# Tuning a nanobody against a bacterial DUF3846 protein

A surface that mixes acidic side chains, exposed backbone and hydrophobic patches poses a chemical problem: a binder must cover the greasy parts without stranding polar groups away from water. The nanobody described here faced such a site on a bacterial DUF3846 domain-containing protein.

Target sequence: MNVLIVEPEKVPREAEIGSSLKDMQEIVDGYIEAVYPYDDPVALVCNEEGKLNGLPLNRKLEDYDIIAGTFFICGLKEDNFDSLPPDLMTKYKEKFAQPEQFVRLGRSIIAVPMEPENEPKQPRQKKEPGHDER

Starting nanobody: QLQLVETGGGLVKPGGSLRLSCVVSGFSVRFYRMAWVRQAPGKELEWVSDIWAIFDAIYYADSVKGRFTISTDNAKNTLYLQMSSLKPEDTAVYYCARVQNHYLERKVYWGQGTQVTVSS

Modelled complex:
């Protein structure tokens, strides 16, 4: 089935994956959880223990959570997971287009937009504690 | 509005059988991992069994394996627990639950519970 894969610090990518539980577990590198945070007929499939296992923080999920580790978006058809339709593929590709990094500021964790992976070798010059990287 | 309603509890003698039902509204039982959780008086919650119907993925606690059977009827949006060879230690309030990690929801959804009492 065709899905949108979203990896930490990377732009999202389309991929064809198997539809078995084991195939999905391989994508997220562990046991899976499926959630349905949108009105569209889609599932967001992520690692059920991602934060507990110390996977890198990936993207904000709306206003109320942060997803750790790789996740993917697939379609829903009747009683099954299915390929993400082309229009929804484009929609969620845009939604997750901007990779994020997560920075601790006091007791809060703040999502900060980051450069796409094609410029990985130089961090920003302003790296002193307490400075905002934006 | 999400709602889970457990029924089918009661008083039964050791060695007897009961079938618990959980009728769900507001979401599809097929798409979520669903669980039966129980609490004996004065005890902590105990995980009994779970099912993720879309994958036919089923788990049982060792204490109930071979005696209990979890299933769904997706057309009726209902979760079942068939209990057989019941023992006094199975006495508890049984809850139907939608299993979620803290990622996406602030709280676990469960019903009001149904009392199962195994006594001679």
């Amino acid at each position: 089935m065709n899905v949108l894969i979203v990896e930490p610090e990377k732009v999202p990518r389309e991929a064809e994956i198997g539809s078995s539980l084991k195939d999905m577990q391989e994508i997220v590198d562990g046991y899976i959880e499926a959630v349905y945070p949108y009105d569209d007929p889609v599932a967001l499939v992520c690692n059920e223990e991602g934060k507990l296992n110390g996977l890198p923080l990936n993207r904000k999920l709306e206003d109320y959570d942060i997803i750790a580790g790789t996740f993917f978006i697939c379609g829903l058809k009747e009683d099954n997971f299915d390929s993400l339709p082309p229009d929804l593929m484009t929609k969620y590709k845009e939604k997750f287009a901007q990779p994020e990094q997560f920075v601790r500021l006091g007791r809060s964790i703040i999502a900060v937009p980051m450069e796409p992976e094609n410029e990985p070798k130089q961090p920003r010059q302003k790296k002193e504690p307490g400075h905002d990287e934006r | 509005q999400l709602q889970l309603v457990e029924t089918g509890g009661g008083l039964v003698k050791p060695g007897g059988s009961l079938r618990l039902s959980c009728v769900v509204s507001g979401f599809s039982v097929r798409f979520y991992r669903m669980a039966w959780v129980r609490q004996a008086p004065g005890k902590e919650l105990e995980w009994v069994s779970d099912i993720w119907a879309i994958f036919d993925a089923i788990y049982y606690a060792d204490s109930v394996k071979g005696r209990f059977t979890i299933s769904t009827d997706n057309a009726k949006n209902t979760l079942y627990l068939q209990m057989s060879s019941l023992k006094p230690e199975d006495t508890a309030v049984y809850y139907c639950a939608r299993v979620q990690n803290h990622y996406l929801e602030r709280k676990v959804y469960w019903g009001q519970g149904t009392q199962v009492t195994v006594s001679s």

All structures and outcomes came from computational prediction, not measurement, and real binding may differ. Numbering is sequential along each chain, not by an antibody scheme. Each trial made substitutions in the working design, the best nanobody up to that point.

## Trial 1: Tyr32 to Gly

Changing Tyr32 to Gly in CDR1 reduced predicted binding. The tyrosine had rested against target Tyr36, and the variant could not be placed reliably. Removing the side chain probably cost packing and loosened the loop.

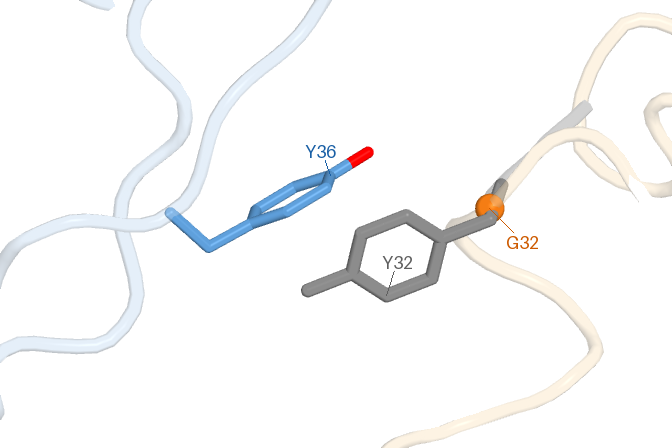
Tyr32 to Gly beside target Tyr36, with the old side chain gray, the new one orange and target residues blue. Throughout, dashed lines are the polar contacts of just the one model drawn; some don't hold up in repeat predictions, and the text doesn't count them.

## Trial 2: Asn101 to Tyr, His102 to Val

Asn101 to Tyr and His102 to Val, both in CDR3, were predicted to impair binding. Asn101 had hydrogen-bonded to target Glu33, while His102 had only grazed target Lys51 and Asp65. No dependable complex emerged to show what replaced these contacts.

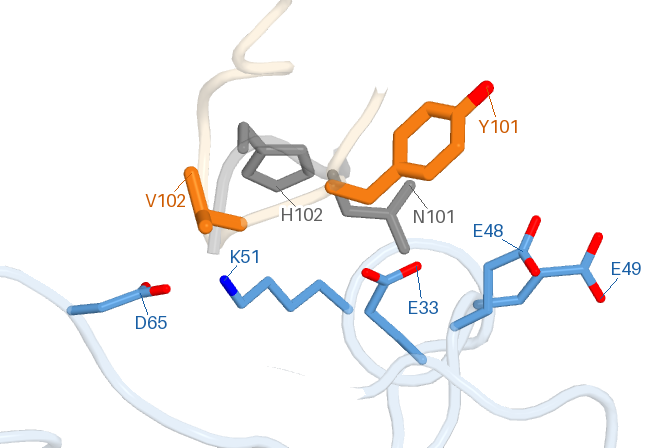
Asn101 to Tyr and His102 to Val near target Glu33, Lys51 and Asp65.

## Trial 3: Phe31 to Leu

With Phe31 to Leu in CDR1, the modelled interface improved greatly, and this became the working design. Leucine kept the backbone hydrogen bond to target Tyr36 and the packing against target Tyr36 and Asp79. Binder Ser28 gained a hydrogen bond to target Asp79, and binder Leu104 reached target Tyr64. The smaller side chain may have let the loop settle better.

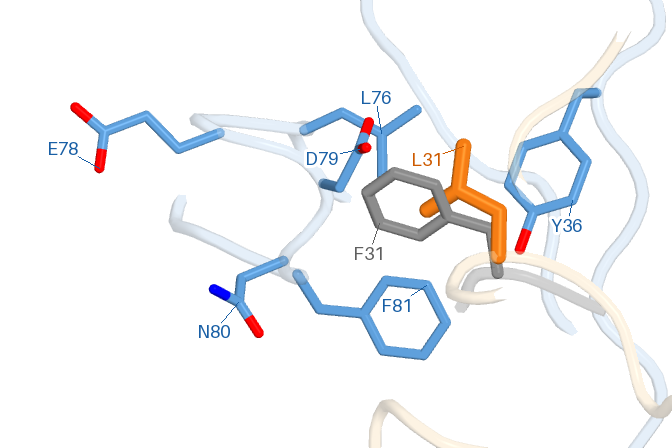
Phe31 to Leu among target Tyr36, Leu76, Asp79 and Asn80.

## Trial 4: Ser28 to Arg, Arg30 to Glu, Leu31 to Gly

Ser28 to Arg, Arg30 to Glu and Leu31 to Gly sharply reduced predicted binding. All three original CDR1 residues had contacted target Asp79, and the variant had no reliable placement. Bringing a carboxylate near that aspartate while stripping away the leucine was plausibly costly.

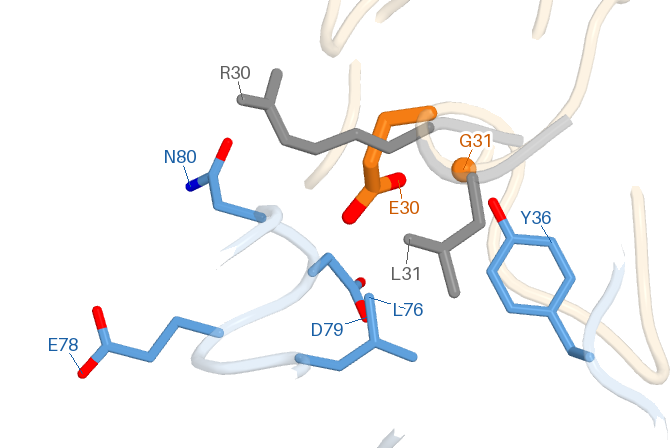
Leu31 to Gly and Arg30 to Glu, laid onto the earlier pose, near target Tyr36, Asp79 and Asn80.

## Trial 5: Ile54 to Leu, Tyr103 to Glu, Leu104 to Gly

The variant combining Ile54 to Leu, Tyr103 to Glu and Leu104 to Gly was predicted to bind far better and was carried forward. The nanobody shifted, although CDR2 position 54 stayed against target Asn80 and Phe81.

In CDR3, Tyr103 had lain against target Cys46, Ile66 and Ile67. Glu103 instead paired its backbone with that of target Glu48 and hydrogen-bonded to the backbone of target Gly50, Lys51 and Leu52. These form a helical turn, where free amide groups can suit a carboxylate. Gly104 gave up the leucine's hydrophobic contacts, while binder Gln100 and His102 gained contacts with target Glu33. This trial alone could not apportion the credit.

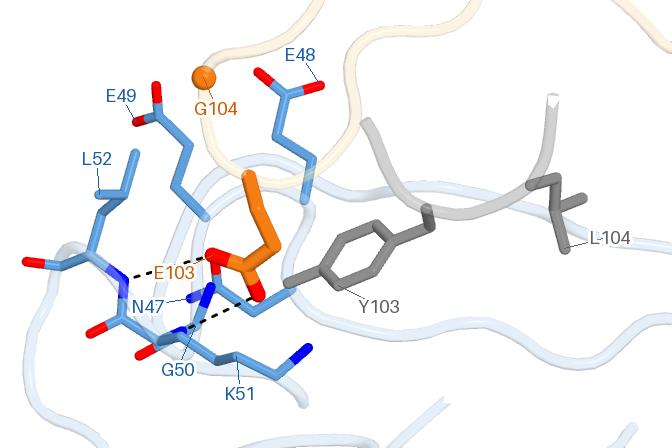
Tyr103 to Glu and Leu104 to Gly beside target Asn47 through Leu52, with the old binder laid onto the new pose.

## Trial 6: Tyr32 to Trp, Gly104 to Tyr

After Tyr32 to Trp and Gly104 to Tyr, the modelled interface deteriorated. Trp32 added contact with target Val35, and Tyr104 met target Lys51, Ile66 and Ile109. However, the nanobody moved, breaking the hydrogen bonds from its Gln100 to target Glu33 and its Glu103 to target Glu48. The extra packing apparently did not compensate.

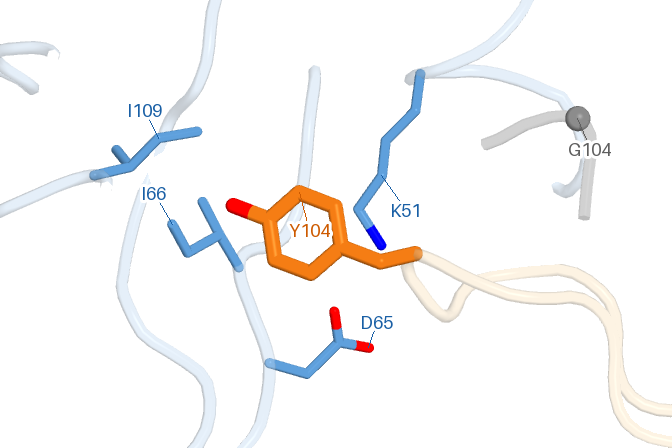
Gly104 to Tyr near target Lys51, Ile66 and Ile109, with the old binder laid onto the new pose.

## Trial 7: Glu103 to Tyr

Reverting Glu103 to Tyr was predicted to impair binding severely. The ring leaned on target Lys51 and Asp65 but lost the glutamate's hydrogen bonds to the target backbone, and binder His102 let go of target Glu33. This single substitution suggested that Glu103 had contributed to the gain in trial 5.

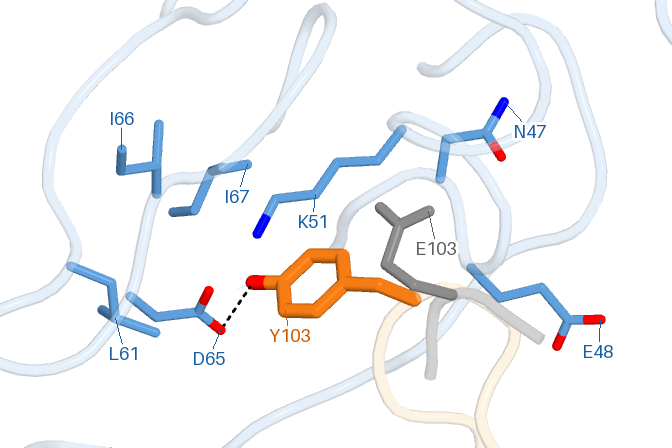
Glu103 to Tyr near target Glu48, Lys51 and Asp65.

## Trial 8: Arg30 to Asp, Tyr32 to Phe

Predicted binding fell steeply with Arg30 to Asp and Tyr32 to Phe. Phe32 still lay against target Tyr36, but Asp30 lost the arginine's hydrogen bonds to target Asn80 and the backbone of target Asp79. Charge reversal beside that aspartate was the likelier cause, despite a new bond to it from binder Asn74.

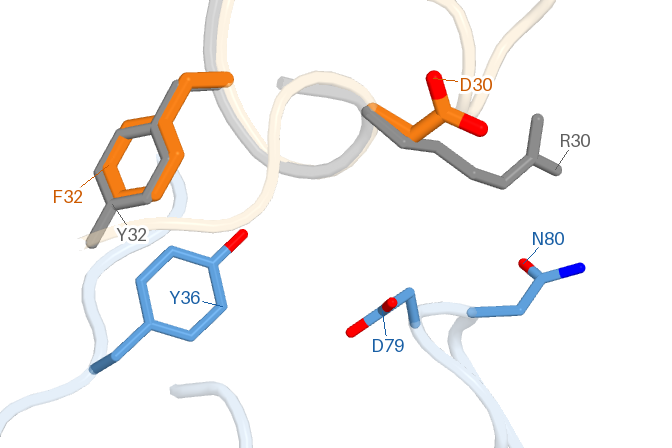
Arg30 to Asp and Tyr32 to Phe with target Tyr36, Asp79 and Asn80.

## Trial 9: Tyr32 to Leu, Ala57 to Leu

Tyr32 to Leu and Ala57 to Leu improved predicted binding, and both entered the working design. Leu32 preserved contact with target Tyr36, and Leu57 in CDR2 nestled against target Leu21, which alanine had scarcely reached. Binder Phe27 took over packing against target Tyr36 from binder Leu31, which now met target Asn80 and Phe81. Either substitution, or both, could explain the gain.

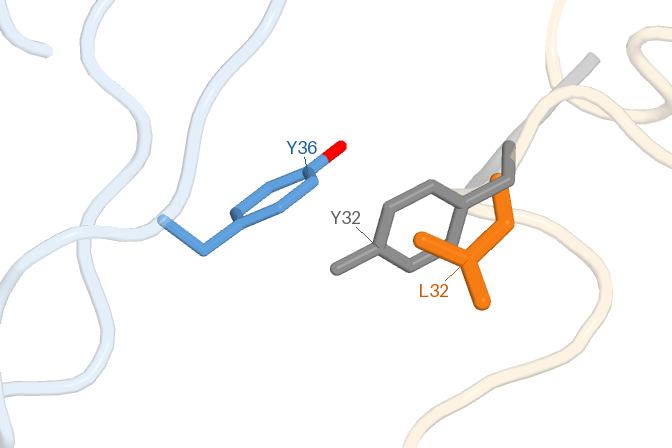
Tyr32 to Leu beside target Tyr36.

## Trial 10: Leu31 to Met, Trp52 to Phe

The modelled interface deteriorated greatly with Leu31 to Met and Trp52 to Phe. Methionine kept most of the leucine's contacts, though not target Phe81. In CDR2, Phe52 lost the tryptophan's hold on target Ile32 and Ala34, perhaps because the smaller ring fell short. Binder Arg30 and Arg33 also lost hydrogen bonds.

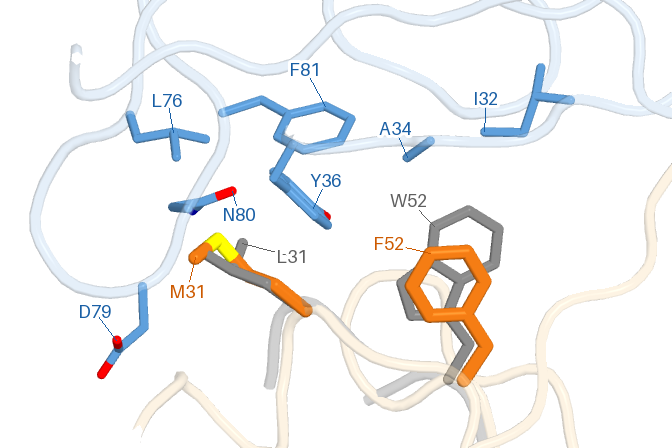
Leu31 to Met and Trp52 to Phe with target Ile32, Ala34, Tyr36 and Phe81.

## Trial 11: His102 to Val, Glu103 to Gly

His102 to Val and Glu103 to Gly left predicted binding essentially unchanged, so the working design stood. Valine lost the histidine's hydrogen bonds to target Glu33 and Asp65, but Gly103 bonded backbone to backbone with target Asn47, Glu48, Lys51 and Leu52. Those bonds and a new salt bridge from binder Arg33 to target Glu33 may have offset the losses.

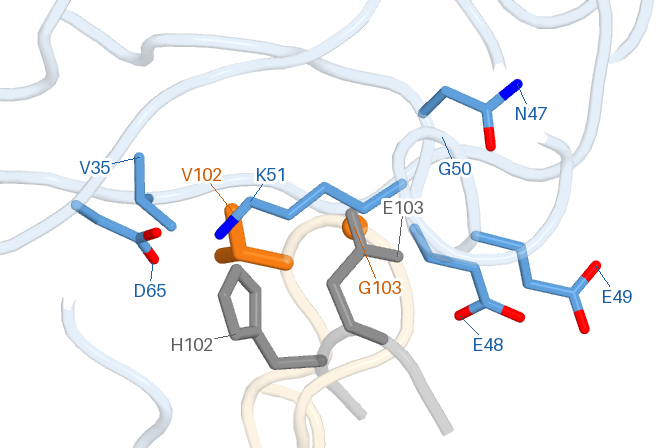
Glu103 to Gly and His102 to Val near target Asn47, Glu48, Lys51 and Asp65.

## Trial 12: Arg98 to Phe, Glu103 to Tyr

With Arg98 to Phe and Glu103 to Tyr in CDR3, the nanobody was predicted to bind worse. Position 98 had little target contact before or after. Tyr103 traded the glutamate's hydrogen bonds for packing against target Lys51, Asp65, Ile66 and Ile67, making it the likelier cause, as trial 7 also suggested.

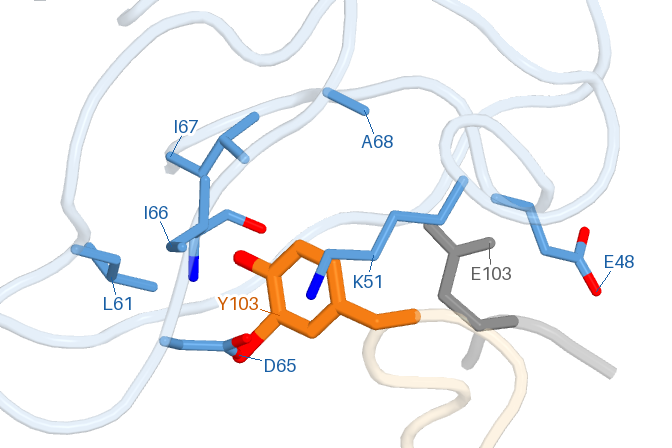
Glu103 to Tyr among target Lys51, Asp65, Ile66 and Ile67.

## Trial 13: Arg33 to Ile, Gln100 to Tyr

Arg33 to Ile and Gln100 to Tyr were predicted to impair binding. Tyr100 retained a hydrogen bond to target Glu33 and added packing. In CDR1, Ile33 lost the arginine's salt bridge to target Glu48 and its bond to the backbone of target Ile32, which probably mattered more.

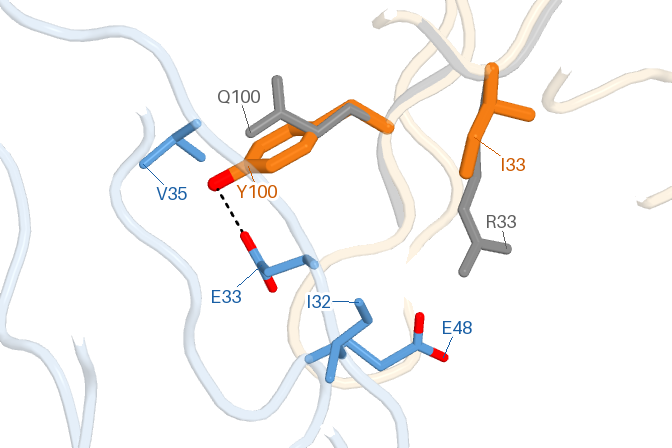
Gln100 to Tyr and Arg33 to Ile with target Ile32, Glu33, Val35 and Glu48.

## Trial 14: Leu32 to Tyr, His102 to Phe, Glu103 to Asn

Predicted binding was reduced by Leu32 to Tyr, His102 to Phe and Glu103 to Asn. Tyr32 still touched target Tyr36, but binder Phe27, Ser28 and Leu31 each lost some packing. Phe102 exchanged hydrogen bonds for contact with target Cys46, Asp65 and Ile67, while Asn103 kept the backbone pairing with target Glu48. Either loop could have been responsible.

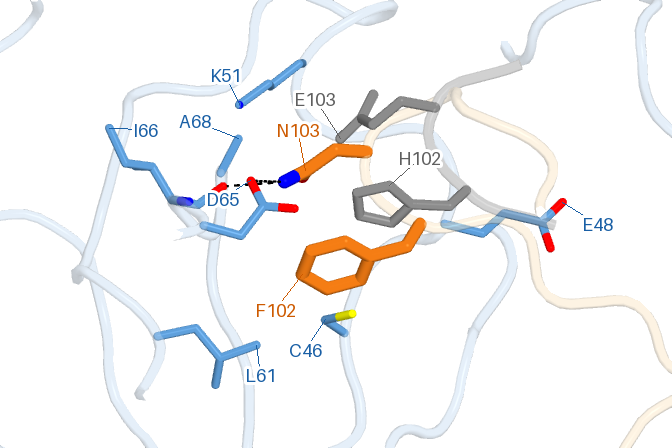
Glu103 to Asn and His102 to Phe near target Cys46, Glu48, Lys51 and Asp65.

## Trial 15: His102 to Val, Glu103 to Asn

With His102 to Val and Glu103 to Asn, predicted binding stayed about level, and neither was kept. Valine only brushed the target, while Asn103 bonded to the backbone of target Glu48, Ile66 and Ala68. Binder Arg33 again formed a salt bridge to target Glu33. This pointed to Tyr32 or Phe102 as the liability in trial 14.

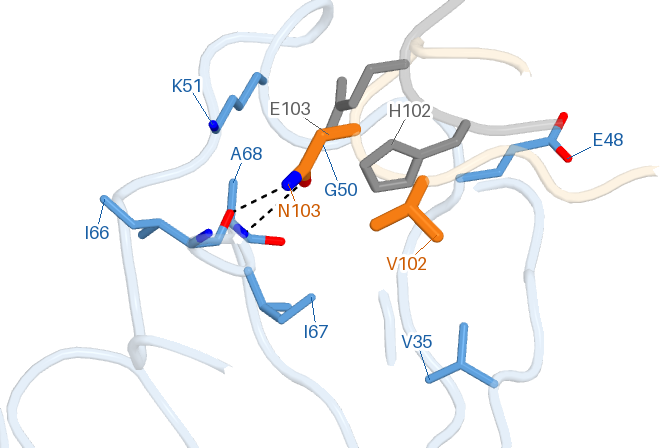
Glu103 to Asn and His102 to Val near target Glu48, Lys51, Ile66 and Ala68.

## Trial 16: Leu57 to Ile

Leu57 to Ile made no appreciable difference to predicted binding, and leucine stayed. Both isomers sat against target Leu21, suggesting that this hydrophobic contact tolerated either branching pattern.

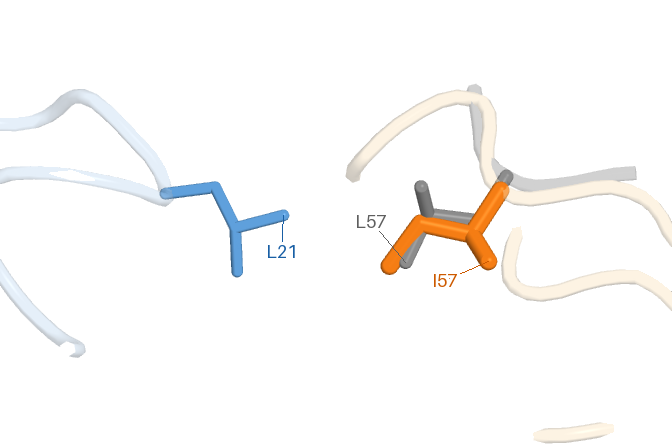
Leu57 to Ile beside target Leu21.

## Trial 17: Leu32 to Tyr, Arg33 to Tyr, Arg106 to Leu

Leu32 to Tyr, Arg33 to Tyr and Arg106 to Leu gave a variant predicted to bind worse. Tyr33 lost the arginine's links to target Ile32 and Glu48, and Tyr32 came with the same CDR1 packing losses as in trial 14. Either may have contributed, whereas CDR3 position 106 made no lasting target contact in either form.

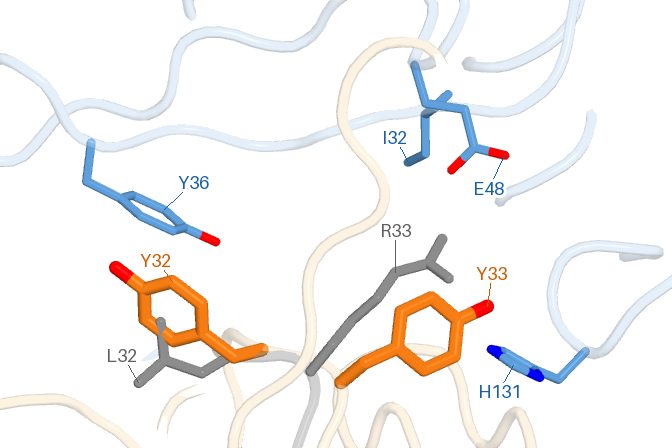
Arg33 to Tyr and Leu32 to Tyr with target Ile32, Tyr36 and Glu48.

## What this target wants from a binder

The best design came from trial 9 and was predicted to bind far better than the start. It carried Phe31 to Leu, Tyr32 to Leu, Ile54 to Leu, Ala57 to Leu, Tyr103 to Glu and Leu104 to Gly.

Final nanobody: QLQLVETGGGLVKPGGSLRLSCVVSGFSVRLLRMAWVRQAPGKELEWVSDIWALFDLIYYADSVKGRFTISTDNAKNTLYLQMSSLKPEDTAVYYCARVQNHEGERKVYWGQGTQVTVSS

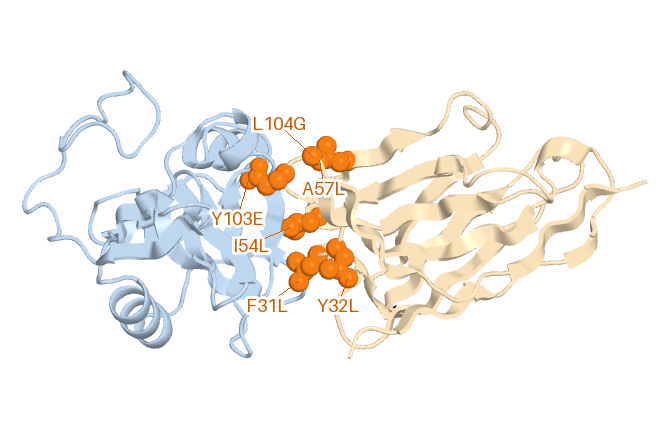
The whole final complex, with the target pale blue, the binder pale orange and side chains that differ from the start as orange spheres.

In CDR1, the predictions favored arginines facing acidic target residues, with Arg30 at target Asp79 and Arg33 at target Glu48, and leucines at positions 31 and 32 near target Tyr36. In CDR2, they favored a hydrophobic face of Trp52, Leu54, Phe55 and leucine or isoleucine at 57, covering target Leu21, Met24, Ile32, Ala34 and Phe81, although Phe55 was never varied.

In CDR3, they favored hydrogen bonding to target Glu33 and a residue at 103 that could pair with the backbone of target Glu48. Glutamate served, as did glycine or asparagine alongside Val102.

The predictions disfavored glycine at binder position 32 and, once CDR3 had shifted, tyrosine at 103. Combined substitutions also argued, less directly, against an acid at 30, loss of Arg33, a smaller ring at 52, and aromatic bulk at 32 or 104.